Shaping an antibody against the HRDC domain of mouse WRN

A methionine sits at the end of a helix, offering a binder both a greasy side chain and a backbone open to hydrogen bonding. It belongs to our target, the HRDC domain of the mouse exonuclease and helicase WRN, which we approach with an antibody Fv. Every structure and binding effect here is computed, and none is measured.

The target sequence: LDARTGLYARLVEARQKHANKMDVPPAILATNKVLLDMAKMRPTTVENMKQIDGVSEGKAALLAPLLEVIKHFCQVTSVQ

The starting antibody: VH: EVQLVQSGAEVKKPGESLKISCKGSGYAITIKQVGWVRQMPGKGLEWMGIIFRELDYTRYSPSFQGQVTISADKSITTAYLQWSSLKASDTAMYYCARQLNPSNREKAHWGQGTLVTVSS VL: DIVMTQTPLSSPVTLGQPASISCRSSQSLLDDEDINLLYWLQQRPGQPPRLLIYEASNRLSGVPDRFSGSGAGTDFTLKISRVEAEDVGVYYCMQRLQRTRTFGGGTKVEIK

Folding the sequences together gives this model.
């Protein structure tokens, strides 16, 4: 739960950054529900991201920068 | 590397409909957003709105909301600007413009313009 | 909407002399990363606009170094150090801070 909250917060931050670059509102890029589902599922590929409800193939490609956030988070939290 | 080619000049009468196009060409582009700009004869530039079809996102300047329709085809290689009922005040040059910016460096590619003349 | 005010409206210049164009915004154009979202475009006679300067001061690749942008917040300047015949045209500032982009009214640079 705490780990999901941390990843979600980082995804919200990344969404804001990339939505700004694309000149769209953040919710248009991805809803909060999509980000929560990403935090739960932790997809590391565009193919896995497409399994999330509300993520089409075109949107999955646009969300690819958020995959790097997930990958980094998983590496940091799983290092032993 | 992306070129925007707009449809040809139009001469219309008030009350007629019109749809003009802006077609992108070139190779692989990950993000596509097309804006429209009006330039009335002898006047400056006016931003009309944008479309980002992959996100189902269209935004209009308040001055143009309800006055025109911005759309794009499924491939997002062609964007359109259309009027259901033209007015003489719609006489202007219309440009499409597209940004390719995966980083903080903004670049814009502009179409050549489409002159629309509406007169009785 | 953010109002963009350009001065002067017209700038007749002798070849080889400098030109200076001012753009003032109704509110600061700094984003949350302290980047000024101010852009300068050139429109030569009979041509579409083209971008010259992005983010207040950065020249786009291929733009001659006689063009320079400066300023921050609400006050910005485009300078042409030595005007050439090819520089004739109308120059516009544009803001991108708001999603509804707005342009300045334009400054015509012409050879006198």
């Amino acid at each position: 739960l705490d780990a999901r909250t941390g990843l979600y917060a980082r995804l919200v931050e990344a969404r804001q950054k990339h939505a700004n670059k694309m000149d769209v509102p953040p919710a248009i890029l991805a809803t909060n529900k999509v980000l929560l589902d990403m935090a739960k599922m932790r997809p590391t590929t565009v193919e896995n991201m497409k399994q999330i409800d509300g993520v089409s193939e075109g949107k999955a490609a646009l969300l690819a920068p958020l995959l790097e956030v997930i990958k980094h988070f998983c590496q940091v939290t799983s290092v032993q | 590397e992306v070129q925007l080619v707009q449809s040809g000049a139009e001469v219309k009468k008030p009350g007629e409909s019109l749809k003009i196009s802006c077609k992108g060409s070139g190779y692989a582009i990950t993000i596509k957003q097309v804006g429209w700009v009006r330039q009335m004869p002898g006047k400056g530039l006016e931003w009309m709105g944008i479309i980002f079809r992959e996100l189902d996102y269209t935004r209009y300047s308040p001055s143009f909301q309800g006055q025109v329709t911005i759309s794009a085809d499924k491939s997002i290689t062609t964007a359109y600007l259309q009027w259901s009922s033209l007015k003489a005040s719609d006489t202007a040059m219309y440009y499409c413009a597209r940004q390719l910016n995966p980083s903080n460096r903004e670049k814009a590619h502009w179409g050549q313009g489409t002159l629309v003349t509406v007169s009785s | 909407d953010i109002v963009m005010t350009q001065t002067p409206l017209s700038s007749p210049v002798t070849l080889g002399q400098p030109a200076s164009i001012s753009c003032r915004s109704s509110q600061s154009l700094l984003d949350d990363e302290d980047i000024n979202l101010l852009y300068w475009l050139q429109q030569r006679p009979g041509q579409p606009p083209r971008l010259l300067i992005y983010e207040a001061s950065n020249r786009l690749s291929g733009v001659p170094d006689r063009f320079s942008g400066s300023g921050a917040g609400t006050d910005f300047t485009l300078k042409i150090s030595r005007v050439e015949a090819e520089d004739v045209g109308v120059y516009y500032c544009m803001q991108r801070l708001q999603r509804t982009r707005t342009f300045g009214g334009g400054t015509k640079v012409e050879i006198k």

Antibody residues carry H: for heavy or L: for light, with sequential numbering along each chain, and target residues have no prefix. At the start, H:Q33 hydrogen-bonds to the backbone of our methionine, M22. H:F52, H:L55 and H:Y57 cover a hydrophobic patch made of M22, V24, P25, I28, L29 and L62. H:R59 and L:R101 form salt bridges with D23, while L:R99 rests against P25. Each candidate is built from, and compared with, the best design so far, which we call the template.

We begin with Q to L at position H:33 and T to I at position H:58, and the candidate underperforms in silico. Leucine cannot supply glutamine's hydrogen bond to M22, while the threonine had no regular target contact. The model cannot place this antibody reliably, so the cause stays open.

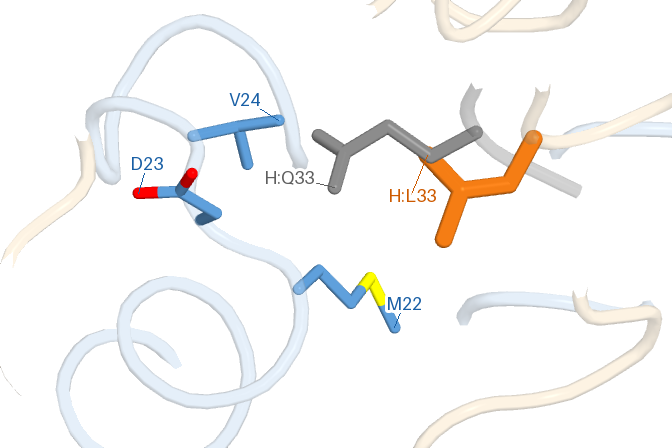
Q to L at H:33, with the old side chain gray, the new one orange, and target residues M22, D23 and V24 blue. Each close-up shows one of several predicted models, with close polar atoms joined by dashes; the description keeps to bonds found in a majority of the models.

For T to Q at position H:30 with Q to M at position H:33, the predicted effect is negative. H:T30 had no stable partner, and H:33 again loses its polar amide. That loss may matter, but there is no dependable structure to confirm it.

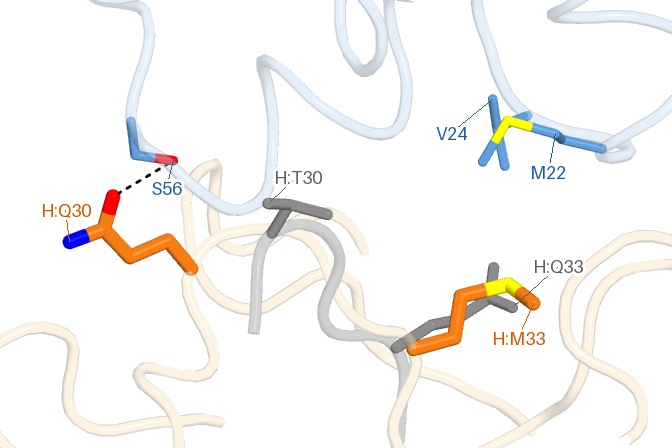
Q to M at H:33 and T to Q at H:30 with M22, V24 and S56, the old binder overlaid on the new pose.

Pairing Q to L at position H:33 with E to I at position H:54 leaves predicted binding about the same. Leucine only grazes M22 and D23, while isoleucine settles against G58, which glutamate merely brushed. Added packing may offset the missing hydrogen bond.

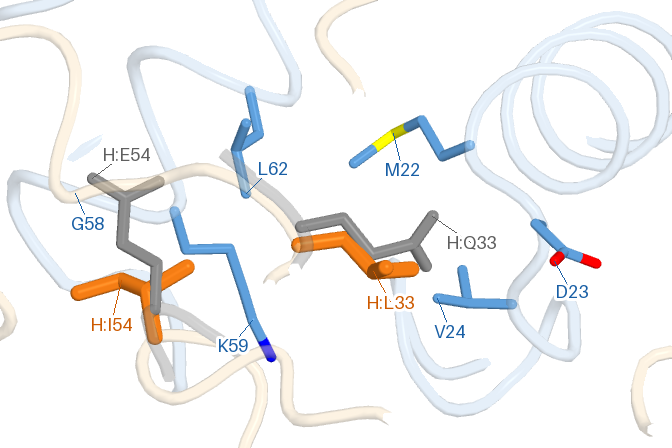
E to I at H:54 and Q to L at H:33, shown with M22, D23, G58 and L62.

Next, Q to K at position H:33 with D to N at position L:31 gives a predicted gain. Lysine keeps the bond to the M22 backbone, H:F52 now reaches V24, and H:L55 reaches K59. A positive charge plausibly suits the carbonyls exposed at a helix end, though L:31, off the interface before and after, may contribute too. This becomes the template.

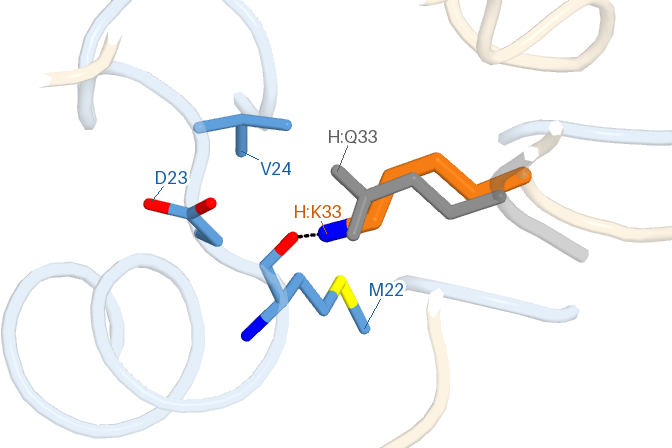
Q to K at H:33 beside M22, D23 and V24.

R to M at position L:99 with R to H at position L:101 is predicted to diminish binding sharply. The arginines lay against P25 and paired with D23, and without them no trustworthy pose emerges. Removing both positive charges near an aspartate may be too much.

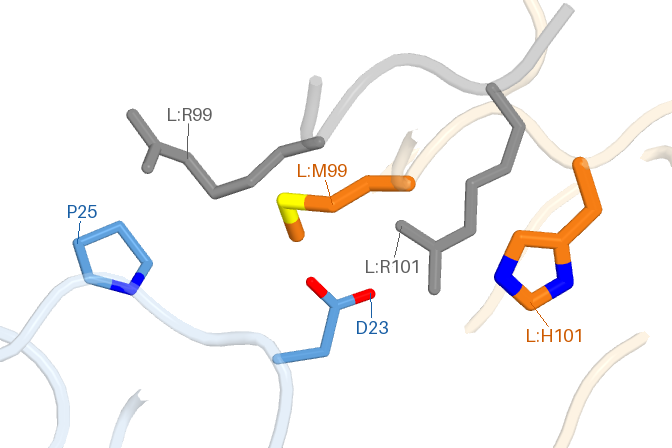
R to M at L:99 and R to H at L:101, with D23 and P25.

K to G at position H:33 with F to H at position H:52 comes out level in silico. Glycine gives up the M22 backbone bond, but histidine makes its own, keeping phenylalanine's contact with M22 and V24 though not L62. H:Q99 and H:N101 also bond to nearby target backbone, so other donors seem able to stand in.

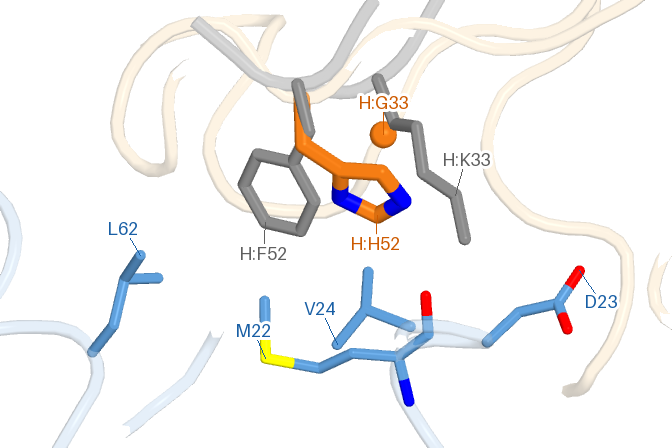
F to H at H:52 and K to G at H:33, with M22, D23, V24 and L62.

With R to L at position H:53 and R to H at position L:99, the antibody is less likely to bind, by the model. H:53 remains uninvolved, while histidine leaves P25 for M22 and D23. The pose shifts, H:K33 loses its hydrogen bond, and H:F52 comes away from M22 and L62, which probably outweighs the new contacts.

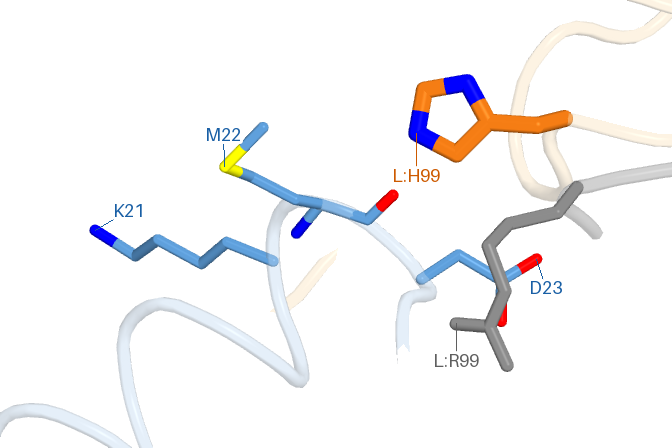
R to H at L:99 near K21, M22 and D23, the old binder overlaid on the new pose.

E to Y at position H:54 with R to Y at position L:99 brings a predicted loss. H:Y54 leans on L62, which glutamate only skimmed. L:Y99 extends from P25 across D23 and V24, bonding to the V24 backbone. These richer contacts do not explain the result.

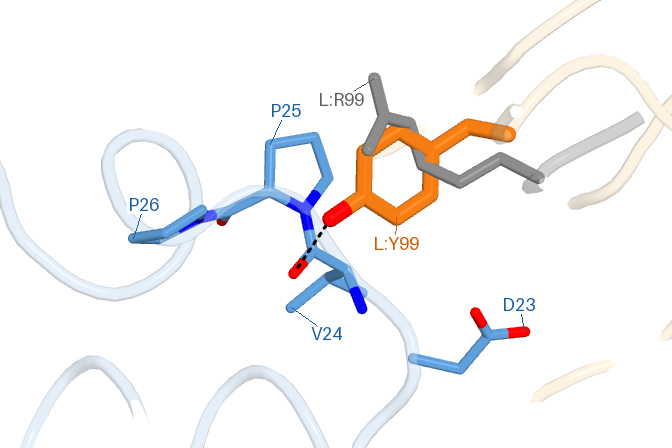
R to Y at L:99 alongside D23, V24, P25 and P26.

Now take Y to T at position H:57 with R to N at position L:96, a large predicted loss. The tyrosine covered V24, P25 and I28, whereas the arginine hardly reached D23. The model finds no convincing placement. Threonine is probably too small to replace the ring, although neither swap is tested alone.

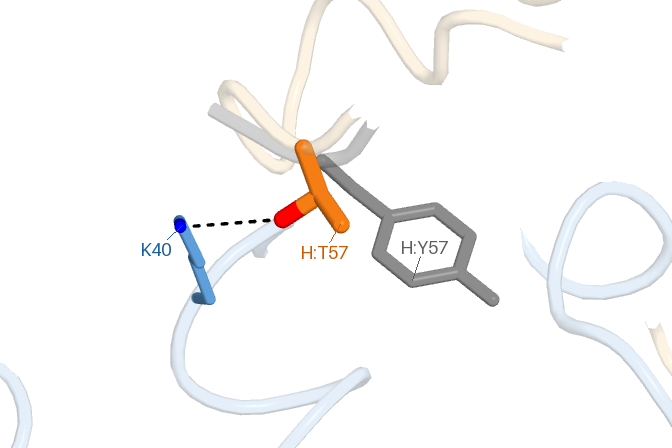
Y to T at H:57 with K40, the old binder overlaid on the new pose.

K to E at position H:107 with Q to D at position L:98 slightly outperforms the template in silico. Neither position holds a lasting contact before or after, so the interface offers no explanation. Both swaps are carried forward.

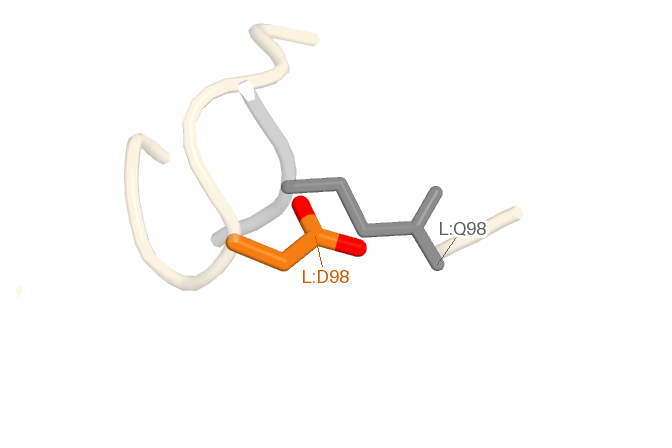
Q to D at L:98, with no target residue near enough to draw.

R to G at position H:105 with E to D at position L:33 makes little predicted difference. The arginine's faint contacts with N20 and K21 disappear, as do the glutamate's with K17 and N20, suggesting that they contribute little.

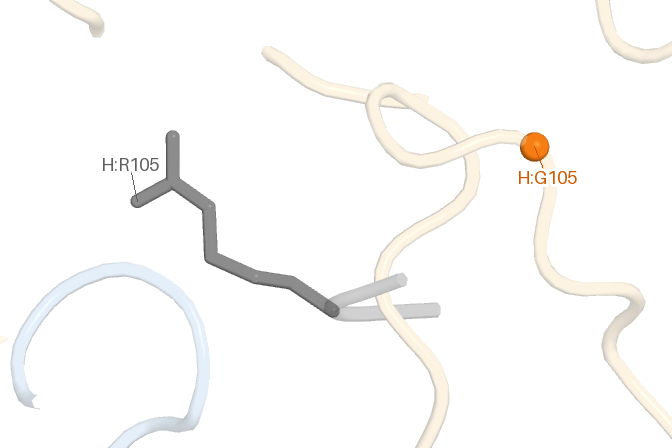
R to G at H:105, the old binder overlaid on the new pose, with no target residue in range.

P to M at position H:102 with R to H at position L:101 is neutral by the model. Methionine presses on M22 more closely than proline did, and histidine replaces the D23 salt bridge with a hydrogen bond. That bridge looks dispensable, at least in this pairing.

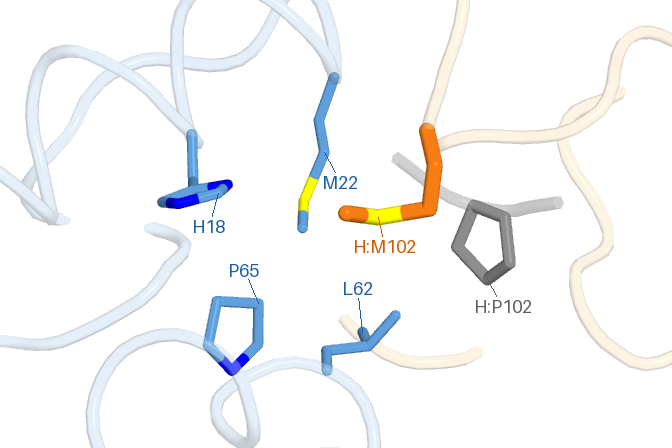
P to M at H:102 among H18, M22, L62 and P65.

After D to S at position L:32 and E to D at position L:33, predicted binding holds steady. Both new residues hydrogen-bond to N20, previously only brushed. However, L:R99 leaves V24 and P25, and L:D98 approaches the like-charged D23, so the effects may cancel.

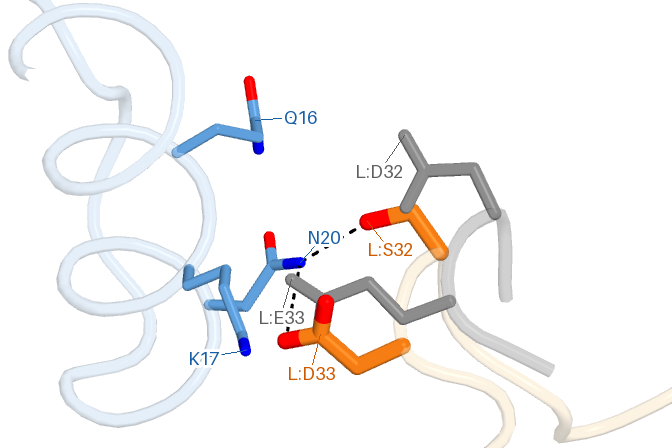
E to D at L:33 and D to S at L:32, near Q16, K17 and N20.

P to Q at position H:102 with S to Y at position H:103 is predicted to boost binding. Proline and serine scarcely reached the target. Now glutamine lies against M22 and L62, while tyrosine covers K21 and M22 and hydrogen-bonds to H18. The longer side chains appear to fill space around the methionine, even as L:R101 loses its salt bridge. This is our new template.

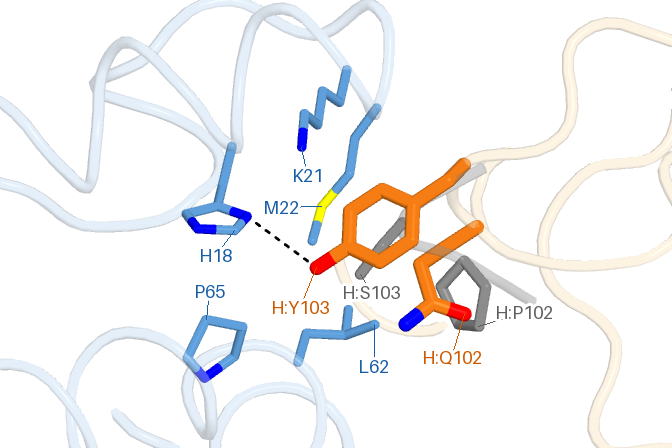
S to Y at H:103 and P to Q at H:102, with H18, K21, M22 and L62.

A candidate with Y to M at position H:103 and D to Y at position L:32 underperforms in silico. Methionine keeps contact with M22 but gives up H18 and K21, and H:Q102 slips off M22. L:Y32 newly meets N20, apparently too little to replace a ring that both packs and hydrogen-bonds.

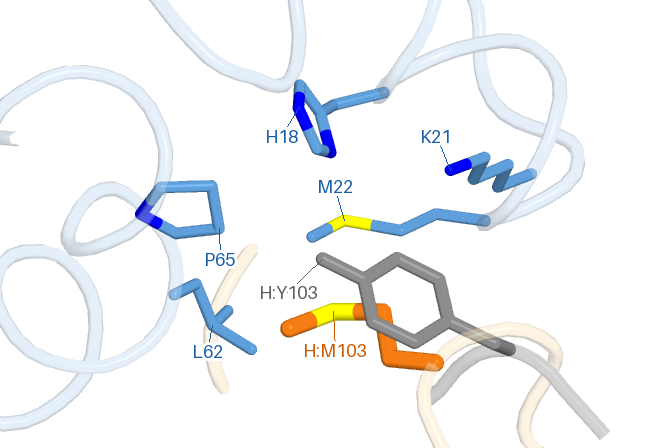
Y to M at H:103 with H18, K21, M22 and L62.

K to L at position H:33 with R to H at position L:99 produces no clear predicted change. Leucine drops the M22 backbone bond, but H:N101 supplies one, perhaps compensating. Histidine stays on V24 and P25 and hydrogen-bonds to D23 instead of V24.

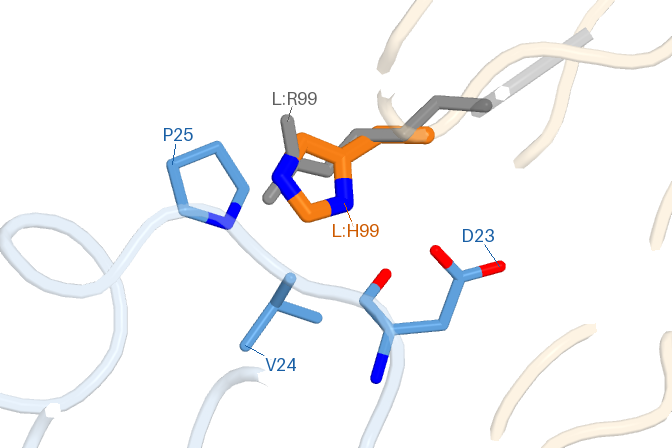
R to H at L:99 beside D23, V24 and P25.

The predicted effect of E to M at position L:33 with R to F at position L:99 is negative. Methionine lies along K17 and K21, where glutamate only grazed K21. Phenylalanine covers D23 through P25 but lacks arginine's bond to the V24 backbone, and H:Y103 loses its bond to H18. Those polar losses may outweigh the extra packing.

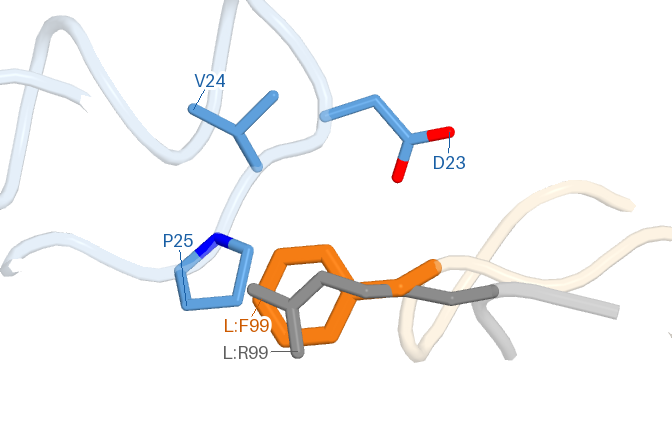
R to F at L:99 beside D23, V24 and P25.

D to L at position L:32 with R to A at position L:99 makes binding less likely, by the model. Leucine gains only a glancing contact with N20. Alanine gives up V24 and P25, presumably because it is too short, and H:Q102 parts from M22.

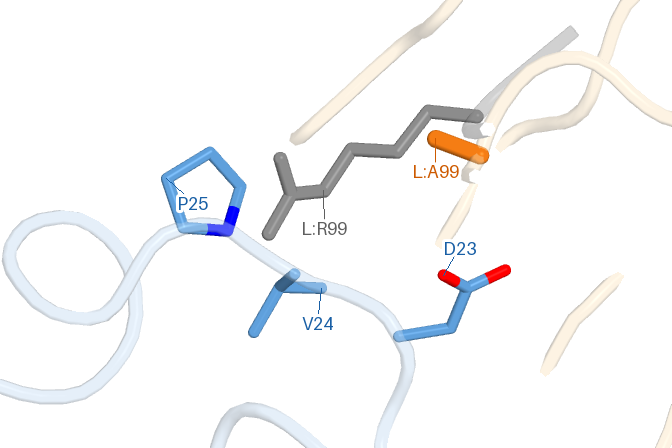
R to A at L:99 beside D23, V24 and P25.

The best design overall is therefore the template carrying H:K33, H:Q102, H:Y103, H:E107, L:N31 and L:D98. It far outperforms the starting antibody in silico, with moderate confidence in its modelled interface.

Its sequence: VH: EVQLVQSGAEVKKPGESLKISCKGSGYAITIKKVGWVRQMPGKGLEWMGIIFRELDYTRYSPSFQGQVTISADKSITTAYLQWSSLKASDTAMYYCARQLNQYNREEAHWGQGTLVTVSS VL: DIVMTQTPLSSPVTLGQPASISCRSSQSLLNDEDINLLYWLQQRPGQPPRLLIYEASNRLSGVPDRFSGSGAGTDFTLKISRVEAEDVGVYYCMQRLDRTRTFGGGTKVEIK

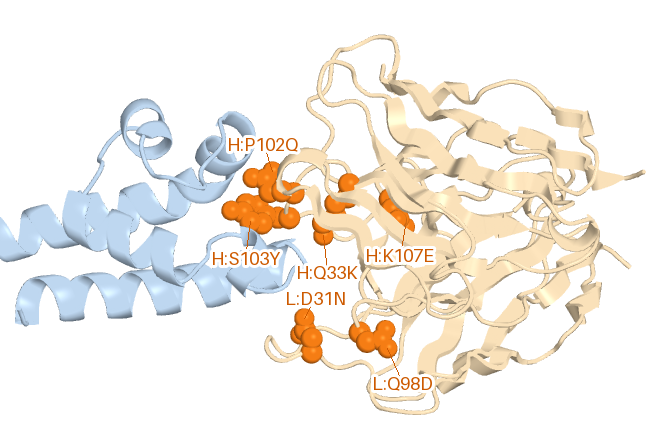
The whole final complex, with the target pale blue, the binder pale orange and side chains changed from the start as orange spheres.

So what does this target want? The predictions favor aromatic and aliphatic cover for the patch around M22, V24, I28 and L62, supplied by H:F52, H:L55 and H:Y57. They favor larger side chains with polar tips at H:102 and H:103, where glutamine and tyrosine together flank M22 and reach H18. The best design also offers the M22 backbone a donor, H:K33, though others can substitute, and meets D23 with the positive H:R59. Neither H:L55 nor H:R59 is ever swapped, so their roles rest on modelled contacts alone.

At L:99, the predictions favor keeping arginine against V24 and P25: one histidine candidate draws level, and every other replacement comes with a predicted loss. They also argue against shrinking H:Y57, giving up the ring at H:103, or counting on extra contacts around K17 and N20. Because the swaps come in pairs, each of these preferences remains an inference.